Interviewer: The target is a monooxygenase from Streptosporangiales, with this sequence: MTDTLPDRTVDADGFRRALAVHPAGVVVITALSEGLPVGLTATSFCSVSLEPPLVSFYVDRSSSTWPSLRTADHFAVNMLAGDQADVAARFARKGIDRFAEPTRWRPGPLGAPLLQDVSAHLICLPYETREVGDHILVVGLVAEANVRGPARPLLYHSGRFGRFVAQA

The starting design is a 78-residue minibinder: MNLDDAKSYEIKVYKTPDGDVILSITYFYENGDIKIKNYFLTYDGKPLYPMEEVLKQVPEKIRKPVKEAKKKVEELLK

Predicted structure:
Amino acid sequence: MTDTLPDRTVDADGFRRALAVHPAGVVVITALSEGLPVGLTATSFCSVSLEPPLVSFYVDRSSSTWPSLRTADHFAVNMLAGDQADVAARFARKGIDRFAEPTRWRPGPLGAPLLQDVSAHLICLPYETREVGDHILVVGLVAEANVRGPARPLLYHSGRFGRFVAQA
Amino acid sequence: MNLDDAKSYEIKVYKTPDGDVILSITYFYENGDIKIKNYFLTYDGKPLYPMEEVLKQVPEKIRKPVKEAKKKVEELLK
């Protein structure tokens, strides 16, 4: 495998179109790096293990945020609420101060920024990182979780943000 | 959320497949909020977070049940 690649793969546009069918939850990963807040939006968040409690997400290897996140001794997962599409967009935009107004946040346990009004926070210790293709797999060990009442998640599907509507 | 304000709680002690011992406390609040605190009593086969420190951090009203969980912790550490 390392000496040759398959002749056939799905091209990037076809791949993106196929994956757009799969809905995802939207999180923002936040951390302190050398005293400064950093963060990025992820739609690749997933649970990994119950015992120990592990979660994962992927970061693009070219992310301008990854060098700072890589060195953080802990990070937070902010599970966005359904009315927070603007927050998701802000933490995906390059070239701005993502933590300036109107972003509302406070220091959490161990210092990582916690975004306000989210559905849940997970306070994570780094567990493992691994390069996989053009991304880095980041696994976090969940030390603390704070969950707000009934779930009201922000969803991402077909290139659009949306809200969950339960069947009757 | 102040831990003293929780309406009820749940305490679980278990050993992971990798042999690490975790004390997990879940706090349930009247408004539906939930807080979970995981204390990794061992990690990578070595002691990490001592039970004495856990007892200092938990609300007084649950200190006795947490002390009772200590027996299970000691069994899992053998």
């Amino acid at each position: 495998m390392t000496d040759t690649l398959p002749d056939r793969t799905v091209d990037a546009d076809g791949f993106r179109r196929a994956l757009a069918v799969h809905p995802a939850g939207v999180v923002v990963i936040t951390a302190l790096s050398e005293g400064l807040p950093v963060g990025l939006t992820a739609t690749s968040f997933c649970s990994v293990s119950l015992e120990p409690p592990l979660v994962s997400f992927y970061v693009d290897r070219s992310s301008s945020t990854w060098p700072s996140l890589r060195t953080a001794d802990h990070f937070a997962v902010n599970m966005l609420a359904g009315d927070q599409a603007d927050v998701a967009a802000r933490f995906a935009r390059k070239g701005i101060d993502r933590f300036a107004e109107p972003t509302r946040w406070r220091p959490g346990p161990l210092g990582a920024p916690l975004l306000q009004d989210v559905s849940a926070h997970l306070i994570c210790l780094p567990y493992e990182t691994r390069e996989v293709g053009d991304h880095i797999l980041v696994v976090g060990l969940v030390a603390e979780a704070n969950v707000r009442g009934p779930a009201r998640p922000l969803l991402y599907h077909s290139g659009r943000f949306g809200r969950f509507v339960a069947q009757a | 959320m102040n831990l003293d304000d929780a309406k009820s709680y749940e305490i679980k002690v278990y050993k992971t497949p990798d042999g690490d011992v975790i004390l997990s406390i879940t706090y349930f609040y009247e408004n539906g909020d939930i807080k979970i605190k995981n204390y990794f009593l061992t990690y990578d086969g070595k002691p990490l977070y001592p039970m004495e420190e856990v007892l200092k951090q938990v609300p007084e009203k649950i200190r006795k049940p947490v002390k009772e969980a200590k027996k299970k912790v000691e069994e899992l550490l053998k």

Designer: All structures and binding outcomes discussed here are computed rather than measured.

Interviewer: Do the binder mutations T16H and P17R together leave the target bound more firmly than the starting design does?

Designer: No, far less firmly in the prediction. The binder's T16, on its first strand, rests against target E51 and P52, while the adjoining loop residue P17 only grazes E51. The variant has no reliable bound structure. Histidine may crowd the target loop, or losing proline may loosen the binder's own, but the two effects can't be separated.

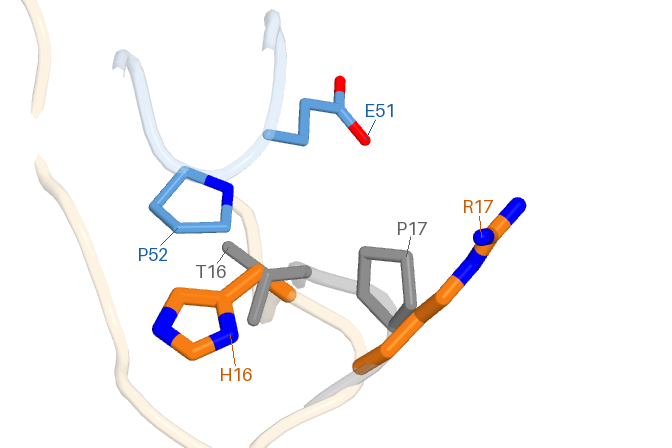
T16H and P17R beside target E51 and P52, with old side chains in gray, new ones in orange and target residues in blue. In every panel, a dashed line is a polar contact in that particular model; only those that persist from model to model count as bonds in the text.

Interviewer: Does N38I reduce how well the binder holds onto the target?

Designer: Yes, the predicted hold is reduced. N38, on the binder's third strand, pairs backbones with target A143 and also hydrogen-bonds to the backbone of V142. Isoleucine keeps the pairing and reaches target P53, but loses the V142 bond, which a nonpolar contact apparently can't replace. Elsewhere, binder F40 shifts from target A143 to P52, and binder K12 loses its salt bridge to target E51.

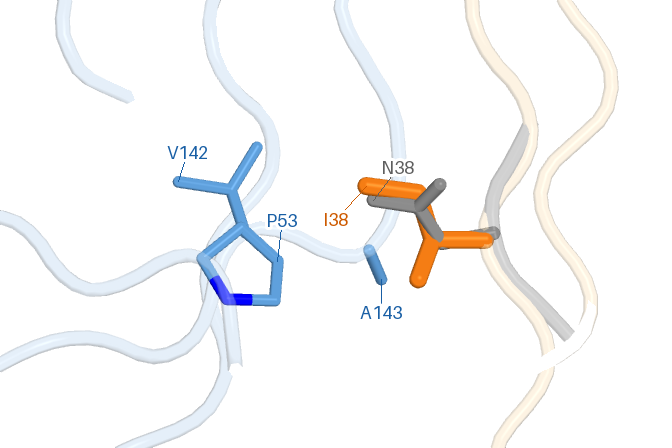
N38I with target P53, V142 and A143.

Interviewer: Is the K35E variant predicted to bind less well than the running best?

Designer: Yes, much weaker binding is predicted. K35, also on the third strand, forms a salt bridge with target E144. With glutamate there, the binder can't be placed with confidence, plausibly because two negative charges now face each other.

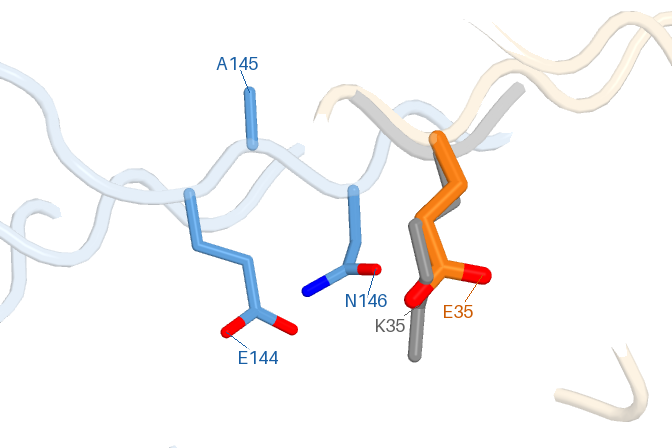
K35E with target E144, A145 and N146.

Interviewer: What is the expected affinity change for I36Q?

Designer: A predicted decrease, so the starting design stays. Binder I36 lies against target A145, and their backbones hydrogen-bond like neighbours in a sheet. Glutamine gives no dependable complex. It is more polar and less inclined to form a strand, and either property could unsettle that pairing.

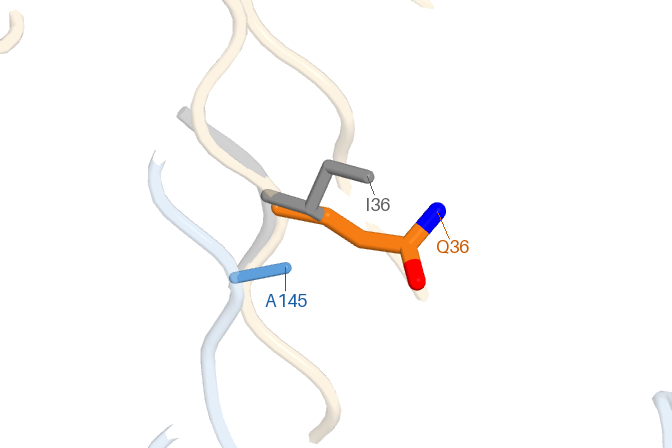
I36Q with target A145.

Interviewer: Does binding survive K67E intact?

Designer: Yes, and it is predicted to improve greatly, making this variant the running best. Position 67 sits in the binder's second helix, where neither lysine nor glutamate makes lasting contact with the target. Binder K35 gains a hydrogen bond to target N146, but the contacts don't really explain so large a gain.

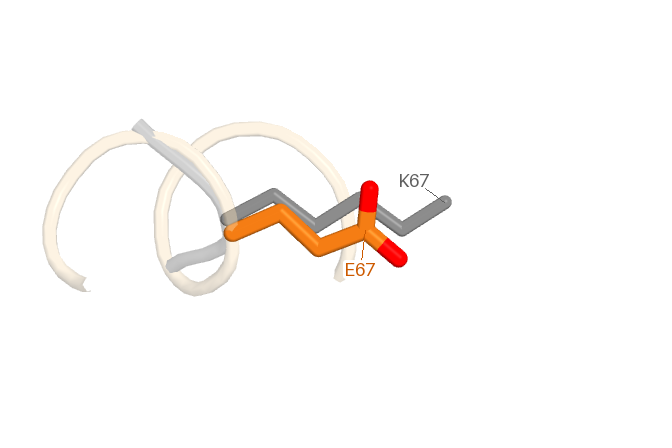
K67E, with no target residue near enough to be drawn.

Interviewer: Any binding penalty from adding P17N and K35S?

Designer: Yes, a large predicted penalty. Asparagine at binder position 17 only brushes target E51, as proline does. Serine at 35 keeps the hydrogen bond to target N146 but loses the salt bridge to E144, and binder K12 loses its bridge to target E51. Serine may be too short to reach E144, though the loss of proline could also matter.

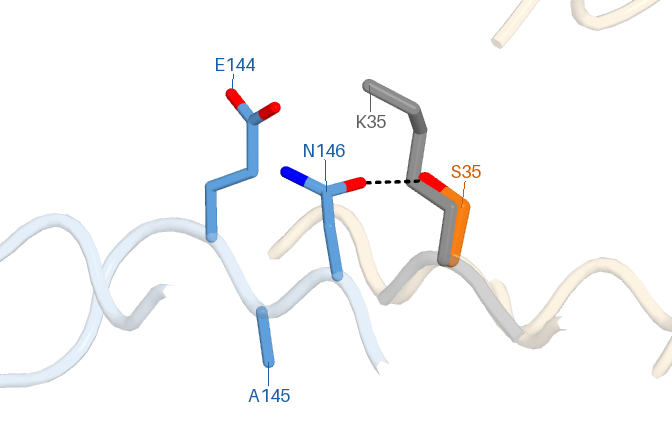
K35S with target E144, A145 and N146.

Interviewer: I'm curious whether K35L with F40W leaves the target bound more firmly than the running best does.

Designer: No, much less firmly, as modelled. Binder F40, on the third strand, nestles among target P53, L125, L141 and A143. Tryptophan may be too bulky for that hydrophobic patch, and leucine can't make K35's polar bonds to target E144 and N146. No trustworthy arrangement emerges, and neither mutation can be blamed alone.

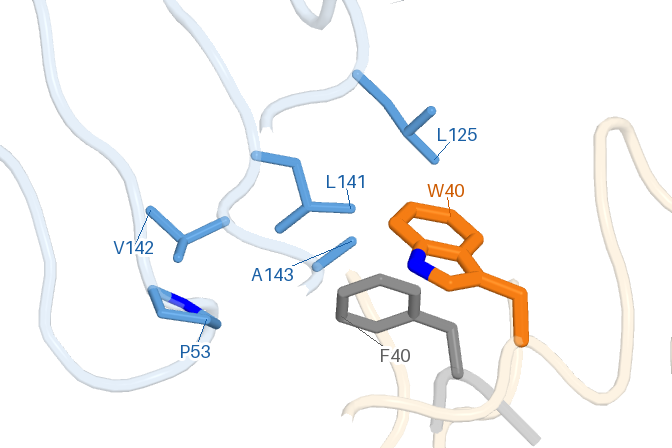
F40W with target P53, L125, L141, V142 and A143.

Interviewer: Does Y14R loosen the binder's hold?

Designer: Yes, the computed hold is reduced. Y14, on the binder's first strand, leans on target E51. Arginine does too, but forms no salt bridge despite its charge. Binder P17 settles closer to E51, while K12 loses its bridge there. The flat ring may simply fit this loop better than a flexible, charged chain.

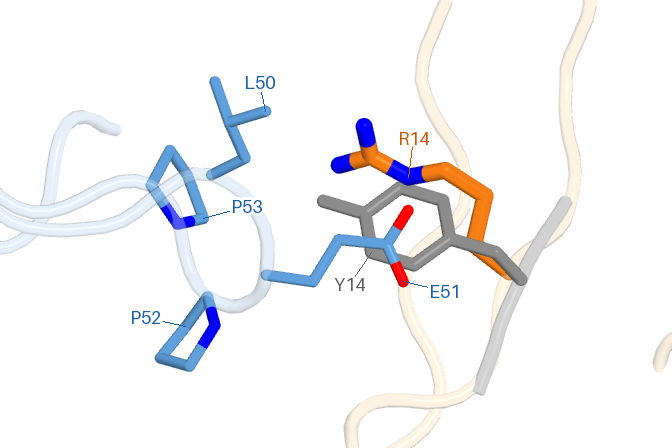
Y14R with target L50, E51, P52 and P53.

Interviewer: Is weaker binding expected from I36V with F40H?

Designer: Yes, far weaker binding is predicted, and the binder's placement becomes uncertain. Valine offers less surface than isoleucine to target A145, and histidine brings a smaller, polar ring to the hydrophobic patch that binder F40 covers. Either or both could be responsible.

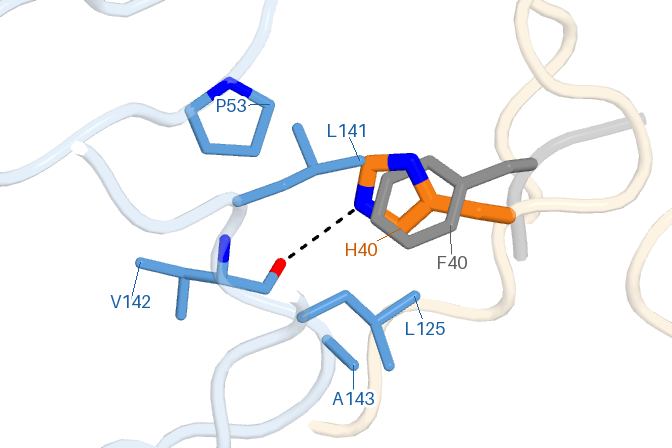
F40H with target P53, L125, L141, V142 and A143.

Interviewer: What affinity change is expected for M1S?

Designer: None to speak of is predicted, so methionine stays. The binder's first residue touches target N146, and serine gives that up. Binder Y43 gains contact with target L141, while K35 loses its salt bridge to target E144. This suggests that neither the methionine nor that bridge is essential.

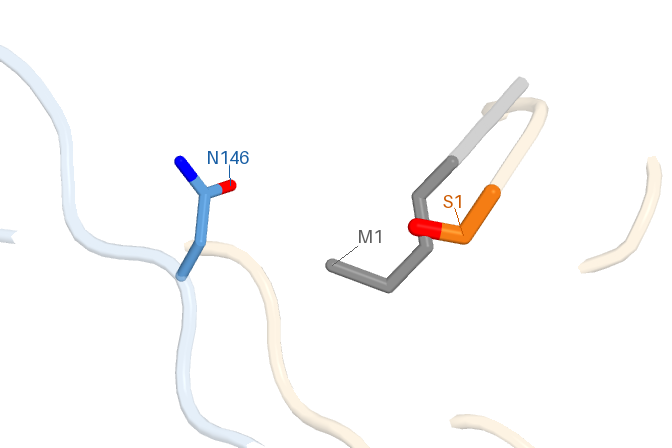
M1S with target N146.

Interviewer: Does binding survive K12H with K35L?

Designer: Yes, it is predicted to be about the same, and the running best is unchanged. On the binder's first strand, histidine trades K12's salt bridge with target E51 for a glancing touch. Leucine at 35 replaces lysine's polar bonds with packing against target E144 and N146. Unless the mutations offset each other, both bridges are dispensable. Position 35 may mainly need enough length and no negative charge, which also casts suspicion on tryptophan in the earlier pairing of K35L with F40W.

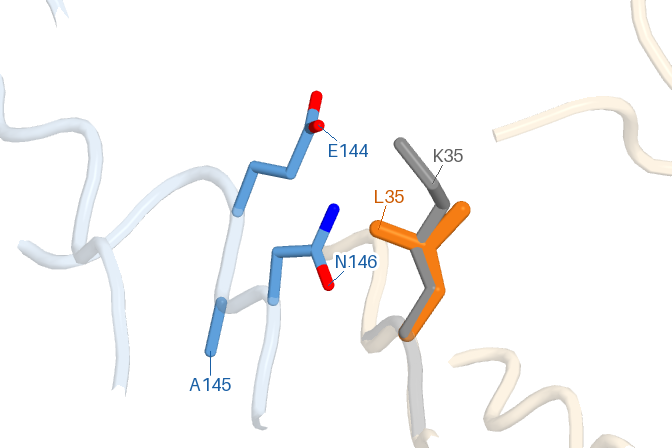
K35L with target E144, A145 and N146.

Interviewer: Any binding penalty from F40M?

Designer: Yes, a heavy one in the prediction, with no convincing bound structure. Methionine is hydrophobic too, but flexible and without a ring. Since this is a lone mutation, it suggests that target P53, L125, L141 and A143 need phenylalanine's shape as well as its greasiness.

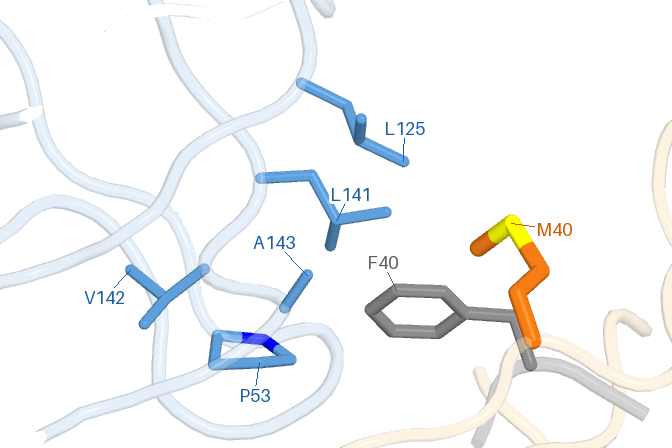
F40M with target P53, L125, L141, V142 and A143.

Interviewer: Does Y43W leave the target bound more firmly than the running best does?

Designer: No, about as firmly by prediction, so it isn't kept. Y43, on the binder's third strand, skims target Y127 and L141. Tryptophan presses against both and reaches P52, while binder M1 loses touch with target N146. The added contact brings no evident net benefit.

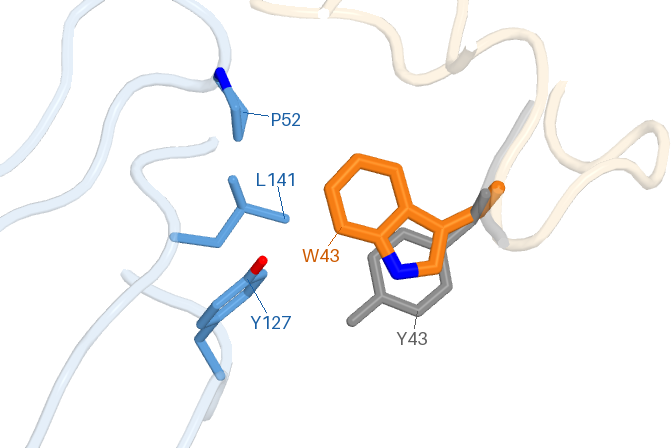
Y43W with target P52, Y127 and L141.

Interviewer: Does I36T reduce the binder's hold?

Designer: Yes, the modelled hold is sharply reduced, and no reliable complex remains. Threonine is branched like isoleucine, but smaller, and it puts a hydroxyl where the binder meets the methyl group of target A145. Taken with glutamine's result, this suggests that position 36 needs a substantial nonpolar side chain beside the backbone pairing.

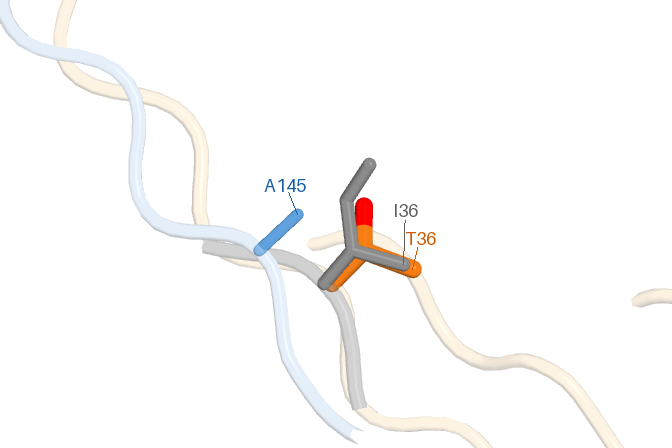
I36T with target A145.

Interviewer: Would the variant with D20F and K37R be expected to bind less well than the running best?

Designer: No; better binding is predicted, and it becomes the running best. D20, on the binder's second strand, has no stable target contact, whereas phenylalanine lies against target P52 and L141. On the third strand, arginine keeps K37's packing and salt bridge with target E144, and adds hydrogen bonds to N146 and the backbone of A145. Binder D18 now meets target P52 and hydrogen-bonds to Y127, while binder M1 and K35 lose their contacts. Wider hydrophobic cover and arginine's extra hydrogen-bond donors could both help, but neither is tested alone.

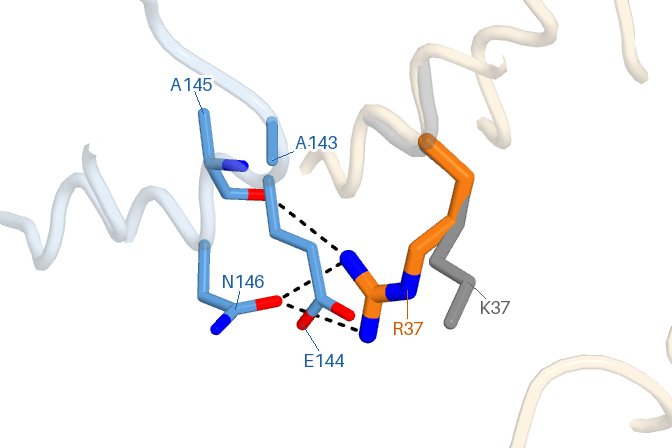
K37R with target A143, E144, A145 and N146.

Interviewer: Which design is best overall?

Designer: The one carrying D20F, K37R and K67E. It is predicted to bind far better than the start, with a confidently modelled interface: MNLDDAKSYEIKVYKTPDGFVILSITYFYENGDIKIRNYFLTYDGKPLYPMEEVLKQVPEKIRKPVEEAKKKVEELLK

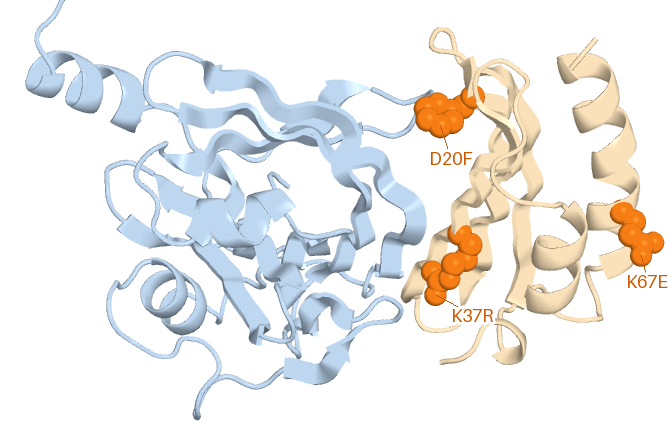
The whole final complex, with the target in pale blue, the binder in pale orange and the side chains changed by D20F, K37R and K67E as orange spheres.

Interviewer: What does this target want from a binder?

Designer: The predictions favor a strand laid along the target's own, with binder I34, I36 and N38 pairing backbones with target V147, A145 and A143. They favor nonpolar isoleucine at 36, asparagine at 38 to bond with the target's V142 backbone, and phenylalanine at 40 for the patch around target L125 and L141. As a pair, they favor phenylalanine at 20 over target P52 and L141, and arginine at 37 beside target E144. Binder Y14 and T16 cover the target's E51 loop, and glutamate at 67 is favored for reasons the contacts leave open.

They disfavor polar side chains at binder position 36, isoleucine at 38, arginine at 14, and an acidic or possibly a very short residue at 35. Every variant replacing F40 is predicted to bind far worse. Positions 1, 12 and 43 appear more forgiving of the changes tried.